# Changing a minibinder's interface with RPABC1

The starting design is a 67-residue helical minibinder that rests its first and third helices against RPABC1, a subunit shared by RNA polymerases I, II and III.

Target sequence: MDDEEETYRLWKIRKTIMQLCHDRGYLVTQDELDQTLEEFKAQSGDKPSEGRPRRTDLTVLVAHNDDPTDQMFVFFPEEPKVGIKTIKVYCQRMQEENITRALIVVQQGMTPSAKQSLVDMAPKYILEQFLQQELLINITEHELVPEHVVMTKEEVTELLARYKLRENQLPRIQAGDPVARYFGIKRGQVVKIIRPSETAGRYITYRLVQ

Starting binder: NYKEEYIKVFVKEFEMIINSSRKSKKEKEKLFKEAKDFEEFAKKADLSNKEVIELGMEMKEEIKRKV

Computed backbone of the complex, before any changes:
Amino acid sequence: MDDEEETYRLWKIRKTIMQLCHDRGYLVTQDELDQTLEEFKAQSGDKPSEGRPRRTDLTVLVAHNDDPTDQMFVFFPEEPKVGIKTIKVYCQRMQEENITRALIVVQQGMTPSAKQSLVDMAPKYILEQFLQQELLINITEHELVPEHVVMTKEEVTELLARYKLRENQLPRIQAGDPVARYFGIKRGQVVKIIRPSETAGRYITYRLVQ
Amino acid sequence: NYKEEYIKVFVKEFEMIINSSRKSKKEKEKLFKEAKDFEEFAKKADLSNKEVIELGMEMKEEIKRKV
Repeated sequence: MDDEEETYRLWKIRKTIMQLCHDRGYLVTQDELDQTLEEFKAQSGDKPSEGRPRRTDLTVLVAHNDDPTDQMFVFFPEEPKVGIKTIKVYCQRMQEENITRALIVVQQGMTPSAKQSLVDMAPKYILEQFLQQELLINITEHELVPEHVVMTKEEVTELLARYKLRENQLPRIQAGDPVARYFGIKRGQVVKIIRPSETAGRYITYRLVQ
Repeated sequence: NYKEEYIKVFVKEFEMIINSSRKSKKEKEKLFKEAKDFEEFAKKADLSNKEVIELGMEMKEEIKRKV
């Protein structure tokens, strides 16, 4: 892959990441959301010496709009397949900064030991893996993906009371579902799905994440 | 009281943006001074949490335009 193609892909991936952070409730400026390719190239370094941005320079740190102690890193490891050594470095940095959430945007994947370390760090540290191919397009803007809204605990309580339901009676969505992964929804949360309807204008369903 | 925490988070964010840029040491020093000036102003001013967030977001845009 030549340097211009790689730079373009990194710009698209970073753009999707900024949209994801914003959609998860993190403080992201409009300029960050609307960053042009030319602005990306300039920000990543004046004419990079290698002809492409360095992935370590793309690291993101954002704080949540509702709670500034809720911060999230986004890491872009240089190595194509991420090993446990890199995960330990990230976890050490997260510990030093008192940050408990991170996304890791991997080029090709993780070794089995690295994947296991993500599982082992939960629930104290939540590290999420995304393949960079998954982020070339924001899936929530795809025409076949209906609107999804993550519900607050209060909203879920009201929903269950209104319809006289128990939580276990809700239809399910898997935590591995691409939309659930986009919003970082954990087992036990509820998502409201809004679809267009030819007869009612809108059709709303609810799903429990398992 | 979240005011000081928001200020801290924004300053940390500004410093990360400045450090990851390819600006010279002199240019980075100017930007670090701007981040420090933001911190001092925000701490002393009688601002709400929302006002701190608005100022922090404006400052983030300014710093990103300069790097």

Binder helix 1 runs along the target's strand around Leu61 and the following loop around Pro68. Helix 3 covers target Leu27 to Thr29 and meets the acidic Asp31 and Glu32. All structures and effects described here come from computation, with no experimental measurement. Each mutant is made from, and compared with, the best design so far, called the template.

## Tyr6Arg

Binder Tyr6, in helix 1, lies against target Pro68 and hydrogen-bonds to the Asn65 backbone. What does arginine do here?

Result: The mutant ranks higher and becomes the template. Arg6 keeps these contacts and also bonds to the target's His64 backbone, probably because its guanidinium group suits the loop's carbonyls. Binder Tyr2 also gains a bond to that loop.

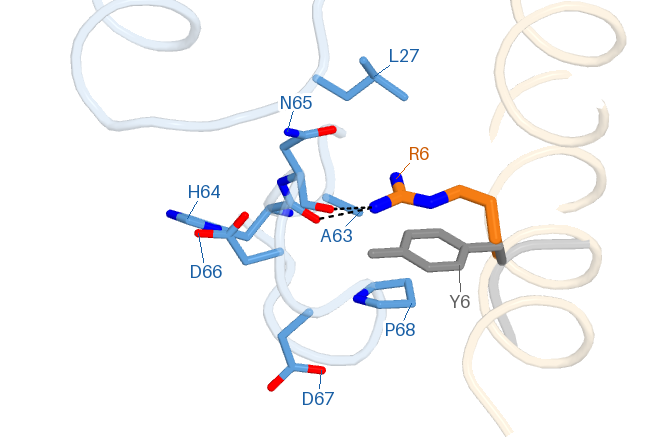
Tyr6Arg beside target His64, Asn65 and Pro68, with the old side chain gray, the new one orange and target residues blue. The close-ups each come from a single predicted structure, whose polar contacts are dashed; some don't hold up in repeat predictions, and the text doesn't count them.

## Lys64Arg

In helix 3, binder Lys64 forms a salt bridge with target Glu32, close to the like charge of target Arg14. Does the choice of basic residue matter?

Result: The change is predicted to be advantageous and is kept. Arg64 has the same partners, while binder Glu61 trades a hydrogen bond to target Thr29 for one to the Asp31 backbone. Arginine's broader charged group may pair better with Glu32.

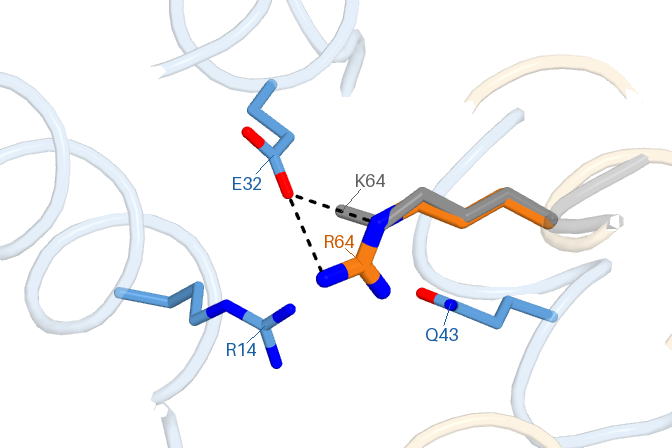
Lys64Arg with target Arg14, Glu32 and Gln43.

## Glu5Arg/Arg6Gln

Binder Glu5 touches target Pro68 and Thr69, while Arg6 touches target Leu27 and Pro68 and bonds to the loop backbone. What if they become arginine and glutamine?

Result: The mutant ranks far lower and is dropped. It has no reliable placement on the target. Losing Arg6's bonds may contribute, but the two changes cannot be separated.

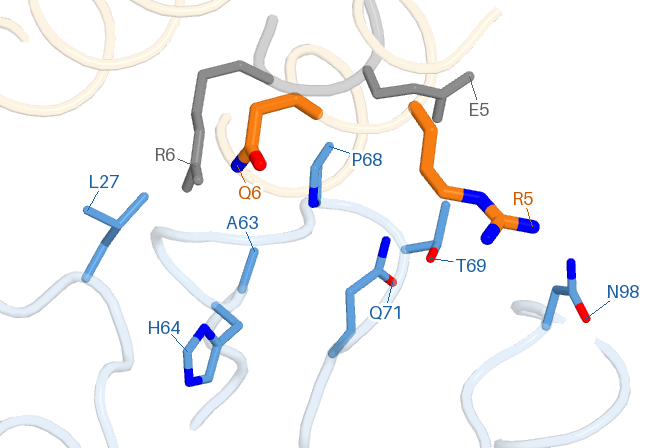
Glu5Arg/Arg6Gln near target His64, Pro68 and Thr69.

## Glu5Ile

How does hydrophobic isoleucine fare in place of binder Glu5, against target Pro68 and Thr69?

Result: It is computed to be strongly unfavorable, and the template stands. The modelled complex is too uncertain for its contacts to explain why.

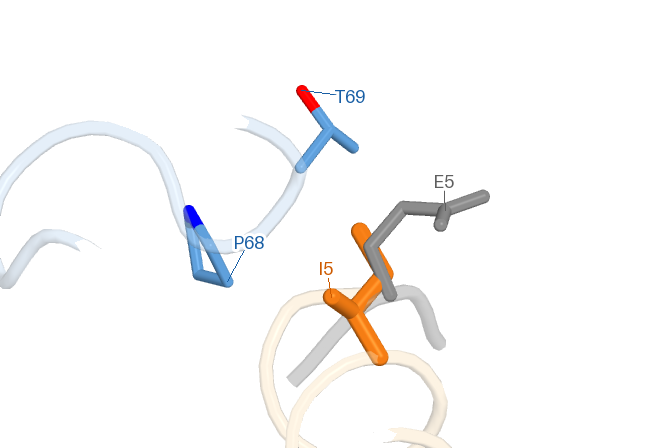
Glu5Ile beside target Pro68 and Thr69.

## Ser20Ala

Binder Ser20, late in helix 1, rests against target Asp57. What follows when alanine removes its hydroxyl?

Result: The change is predicted to be severely damaging and is discarded. No dependable binding position emerges. A small polar group may suit the neighboring carboxylate, although the template shows no hydrogen bond between them.

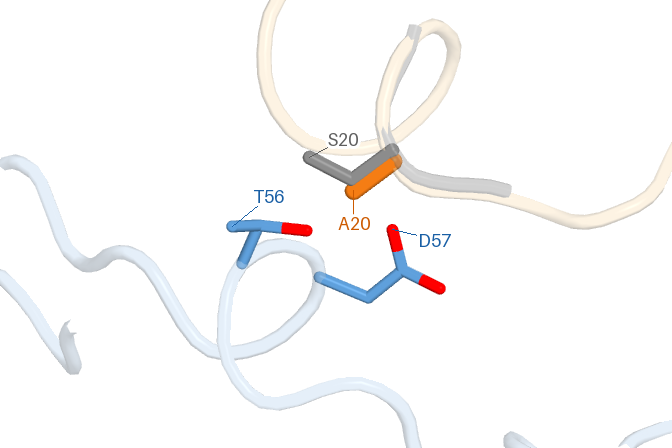
Ser20Ala laid onto the template's pose, near target Thr56 and Asp57.

## Met57Leu

Binder Met57, in helix 3, covers target Leu27 and Thr29. How does branched leucine compare?

Result: It is tolerated, ranking about the same, and the template keeps methionine. Leu57 touches the same residues, suggesting that either hydrophobic side chain can cover this patch.

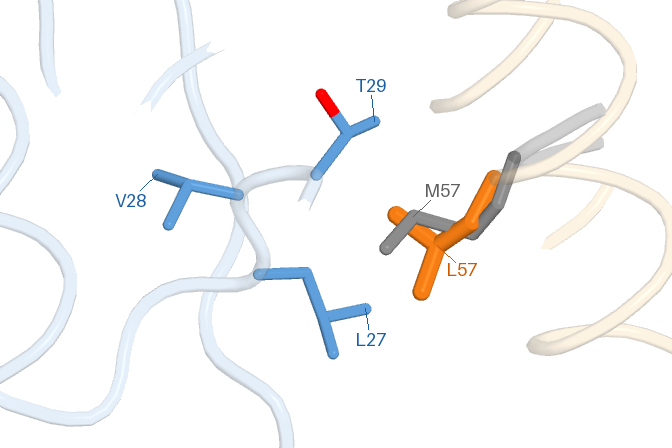
Met57Leu with target Leu27, Val28 and Thr29.

## Lys12Thr

From helix 1, binder Lys12 lies along target Leu61, hydrogen-bonds to Gln71 and the Glu97 backbone, and forms a salt bridge with Glu97. What is the effect of threonine?

Result: The mutant is far inferior by the score, so lysine stays. Its position on the target is unresolved. Short, neutral threonine probably cannot reach Glu97, and it offers no complementary charge.

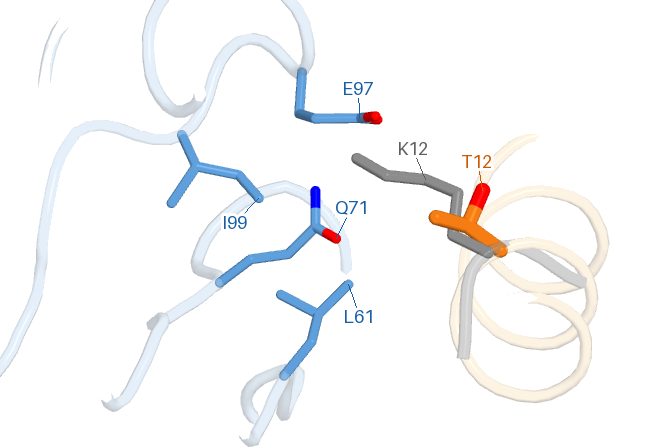
Lys12Thr among target Leu61, Gln71 and Glu97.

## Lys12Glu

What if the same binder lysine, paired with target Glu97, becomes glutamate, which is longer than threonine but acidic?

Result: This mutant also ranks far lower and is set aside, without a trustworthy docking. Repulsion from Glu97 is plausible, and both replacements point to a need for a long, positive side chain.

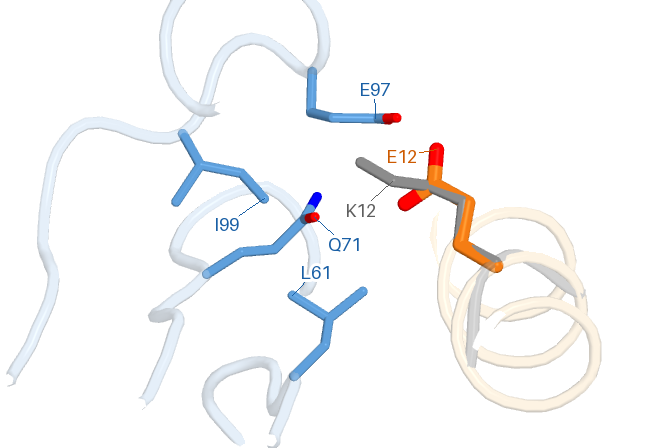
Lys12Glu laid onto the template's pose, with target Leu61, Gln71 and Glu97.

## Glu5Ile/Ile53Val

Binder Glu5 contacts target Pro68 and Thr69, and binder Ile53, in helix 3, contacts target Leu27. What happens when isoleucine at 5 comes with the smaller valine at 53?

Result: The pair is computed to be favorable, and both changes enter the template. Each new residue keeps its predecessor's partners. Binder Lys60 gains a bond to the target's Leu27 backbone, while binder Tyr2 loses its bond to the loop and Val9 loses some packing. Since Glu5Ile alone ranks far lower, Val53 appears to make the difference in this pairing, but the contacts do not show how.

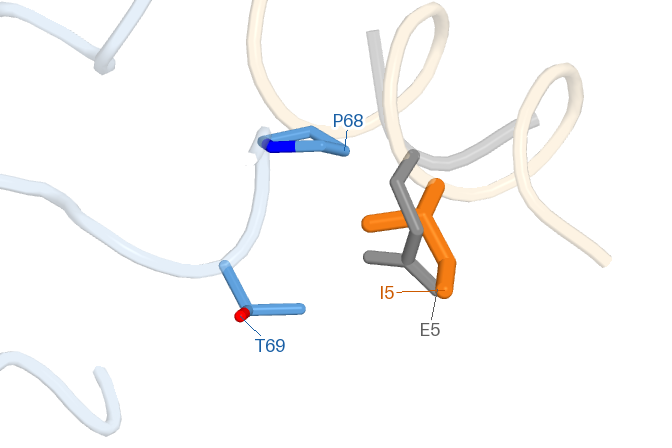
The Glu5Ile change of Glu5Ile/Ile53Val, beside target Pro68 and Thr69.

## Met16Ser

Binder Met16, in helix 1, spreads over target Thr59, Val60 and Leu61. What does a small, polar serine do there?

Result: It is predicted to be highly damaging and is not kept. The binder cannot be placed with confidence, likely because serine leaves this largely nonpolar surface uncovered.

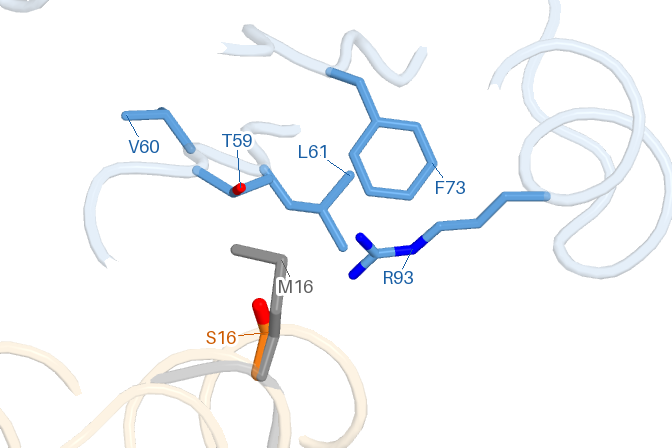
Met16Ser laid onto the template's pose, over target Thr59, Val60 and Leu61.

## Arg64Lys

Binder Arg64 now pairs with target Glu32 and bonds through its own backbone to target Gln43. What does a return to lysine bring?

Result: The mutant ranks far lower, with no well-defined complex, and arginine remains. The direction agrees with the earlier preference for arginine. The size is unexplained, since earlier designs dock with lysine here.

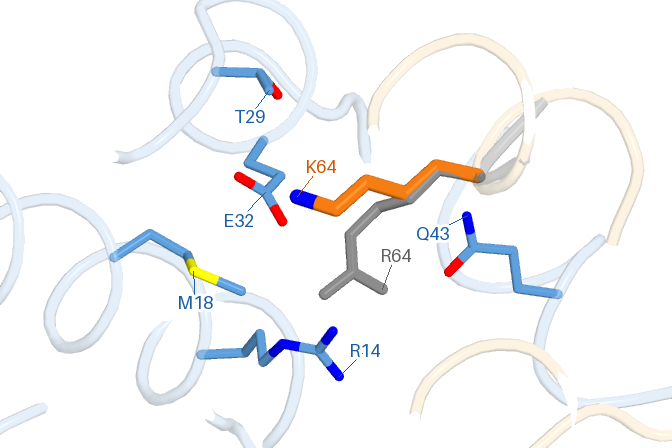
Arg64Lys laid onto the template's pose, near target Arg14, Glu32 and Gln43.

## Arg6Lys

Binder Arg6 touches target Pro68 and bonds to the backbone of His64 and Asn65. How does lysine, with the same charge, compare?

Result: It is much inferior by the score and is rejected. The binding arrangement becomes uncertain. Charge alone seems insufficient: arginine and the original tyrosine both offer a flat, hydrogen-bonding group that lysine lacks.

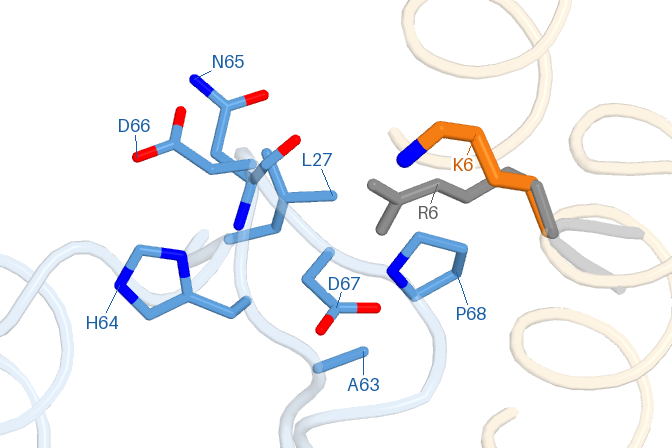
Arg6Lys laid onto the template's pose, by target His64, Asn65 and Pro68.

## Arg22Asn

Arg22, in a binder loop, touches target Ser44 and Gly45 and forms salt bridges with Glu50 and Asp57, but lies near the positive Arg54. What if it becomes neutral asparagine?

Result: The ranking is essentially unchanged, and the template retains arginine. Asn22 bonds to the target's Ala42 backbone instead, and some hydrogen bonds elsewhere disappear. Relief from repulsion may offset the lost salt bridges, or this loop may simply contribute little.

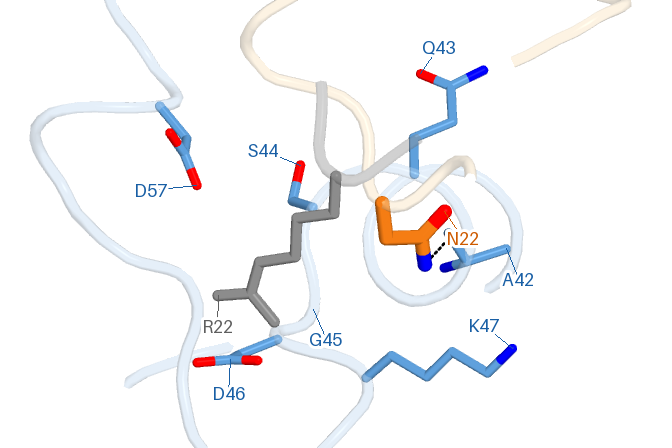
Arg22Asn near target Ala42, Ser44, Gly45 and Asp57.

## Met16Ile

How does isoleucine, shorter and branched, serve in place of binder Met16 on target Thr59, Val60 and Leu61?

Result: The change is predicted to be tolerated, with no clear gain, and is not carried forward. Ile16 keeps Thr59 and Leu61 and exchanges Val60 for target Phe73. Set beside serine, this suggests that hydrophobic bulk matters more than exact shape.

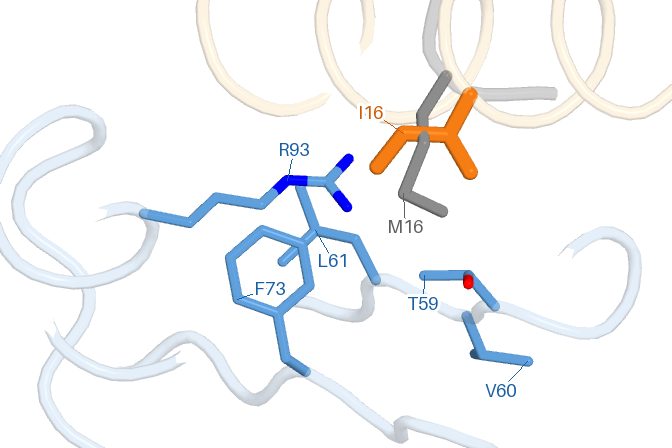
Met16Ile with target Thr59, Val60, Leu61 and Phe73.

## Glu13Gln

Binder Glu13, in helix 1, touches target Leu61 and bonds to the Ala63 backbone. What comes of swapping its acid for an amide?

Result: The mutant is superior by the score and becomes the template. Gln13 stays against Leu61 and now bonds to that residue's backbone. An amide can donate a hydrogen bond to a strand carbonyl, which a carboxylate cannot, and this may explain the gain. Elsewhere, binder Tyr2 gains a bond to target Asp67, while binder Arg6 and Lys12 lose theirs to His64 and Gln71, respectively.

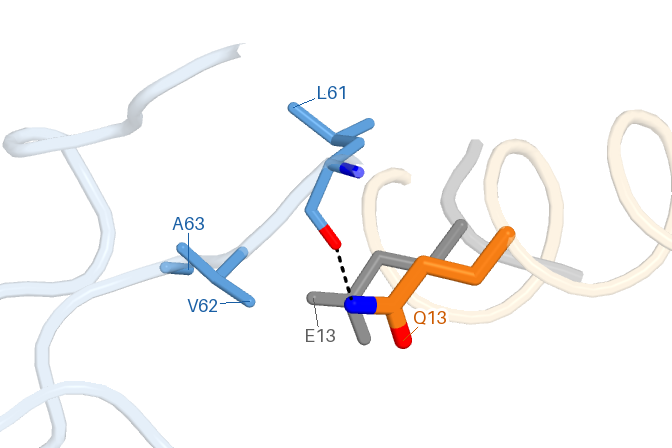
Glu13Gln along target Leu61, Val62 and Ala63.

## Met16Gly/Ser20Asp

Binder Met16 covers target Thr59 to Leu61, and binder Ser20 meets target Asp57. What happens with glycine and aspartate in their places?

Result: The pair is computed to be very unfavorable and is not adopted. No convincing fit to the target emerges. Glycine removes packing and may weaken the helix, while aspartate may repel Asp57. Either or both could be responsible.

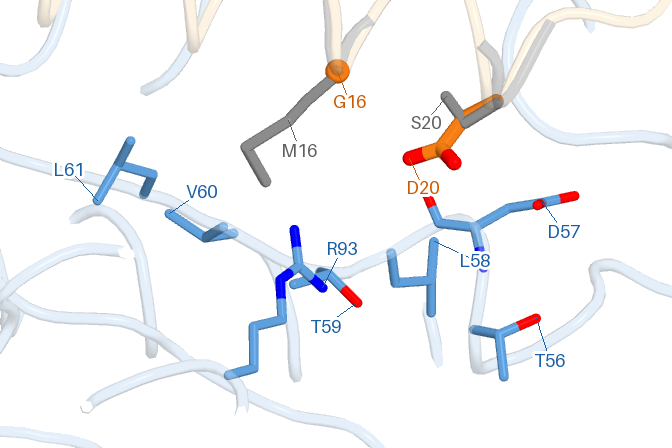
Met16Gly/Ser20Asp laid onto the template's pose, near target Asp57, Thr59, Val60 and Leu61.

## Glu5Ile/Tyr6Arg/Glu13Gln/Ile53Val/Lys64Arg

The best design overall carries these five changes. It ranks far higher than the start, and its interface is predicted with confidence.

Final binder: NYKEIRIKVFVKQFEMIINSSRKSKKEKEKLFKEAKDFEEFAKKADLSNKEVVELGMEMKEEIRRKV

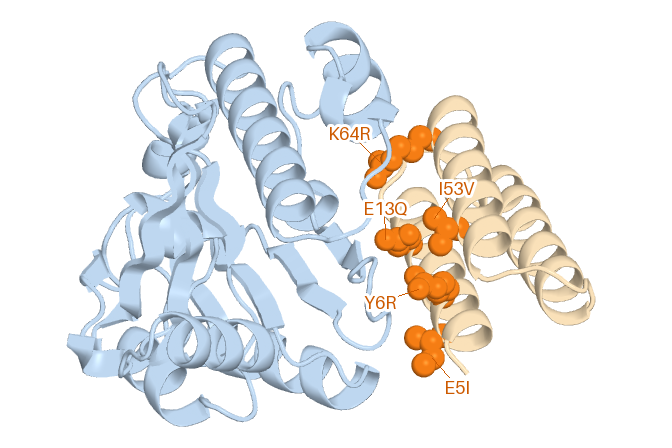
The whole final complex, with the target pale blue, the binder pale orange and the side chains that differ from the start as orange spheres.

## What does this target want from a binder?

Along binder helix 1, the predictions favor arginine at 6 for the backbone of the target's Asn65 loop, lysine at 12 for target Glu97, and a neutral amide at 13 for the Leu61 backbone. They also favor a sizeable hydrophobic residue at 16, methionine or isoleucine, and serine at 20 beside target Asp57.

Along helix 3, they favor hydrophobic residues at 53 and 57 over target Leu27, and arginine at 64, which joins binder Lys60 in pairing with target Glu32. Isoleucine at 5 is favored only alongside valine at 53, so a change judged alone may behave differently in combination. Leucine at 57 and asparagine at 22 are tolerated.

The predictions argue against a short or acidic residue at 12, a very small one at 16, alanine at 20, and treating lysine as equivalent to arginine at 6 or 64.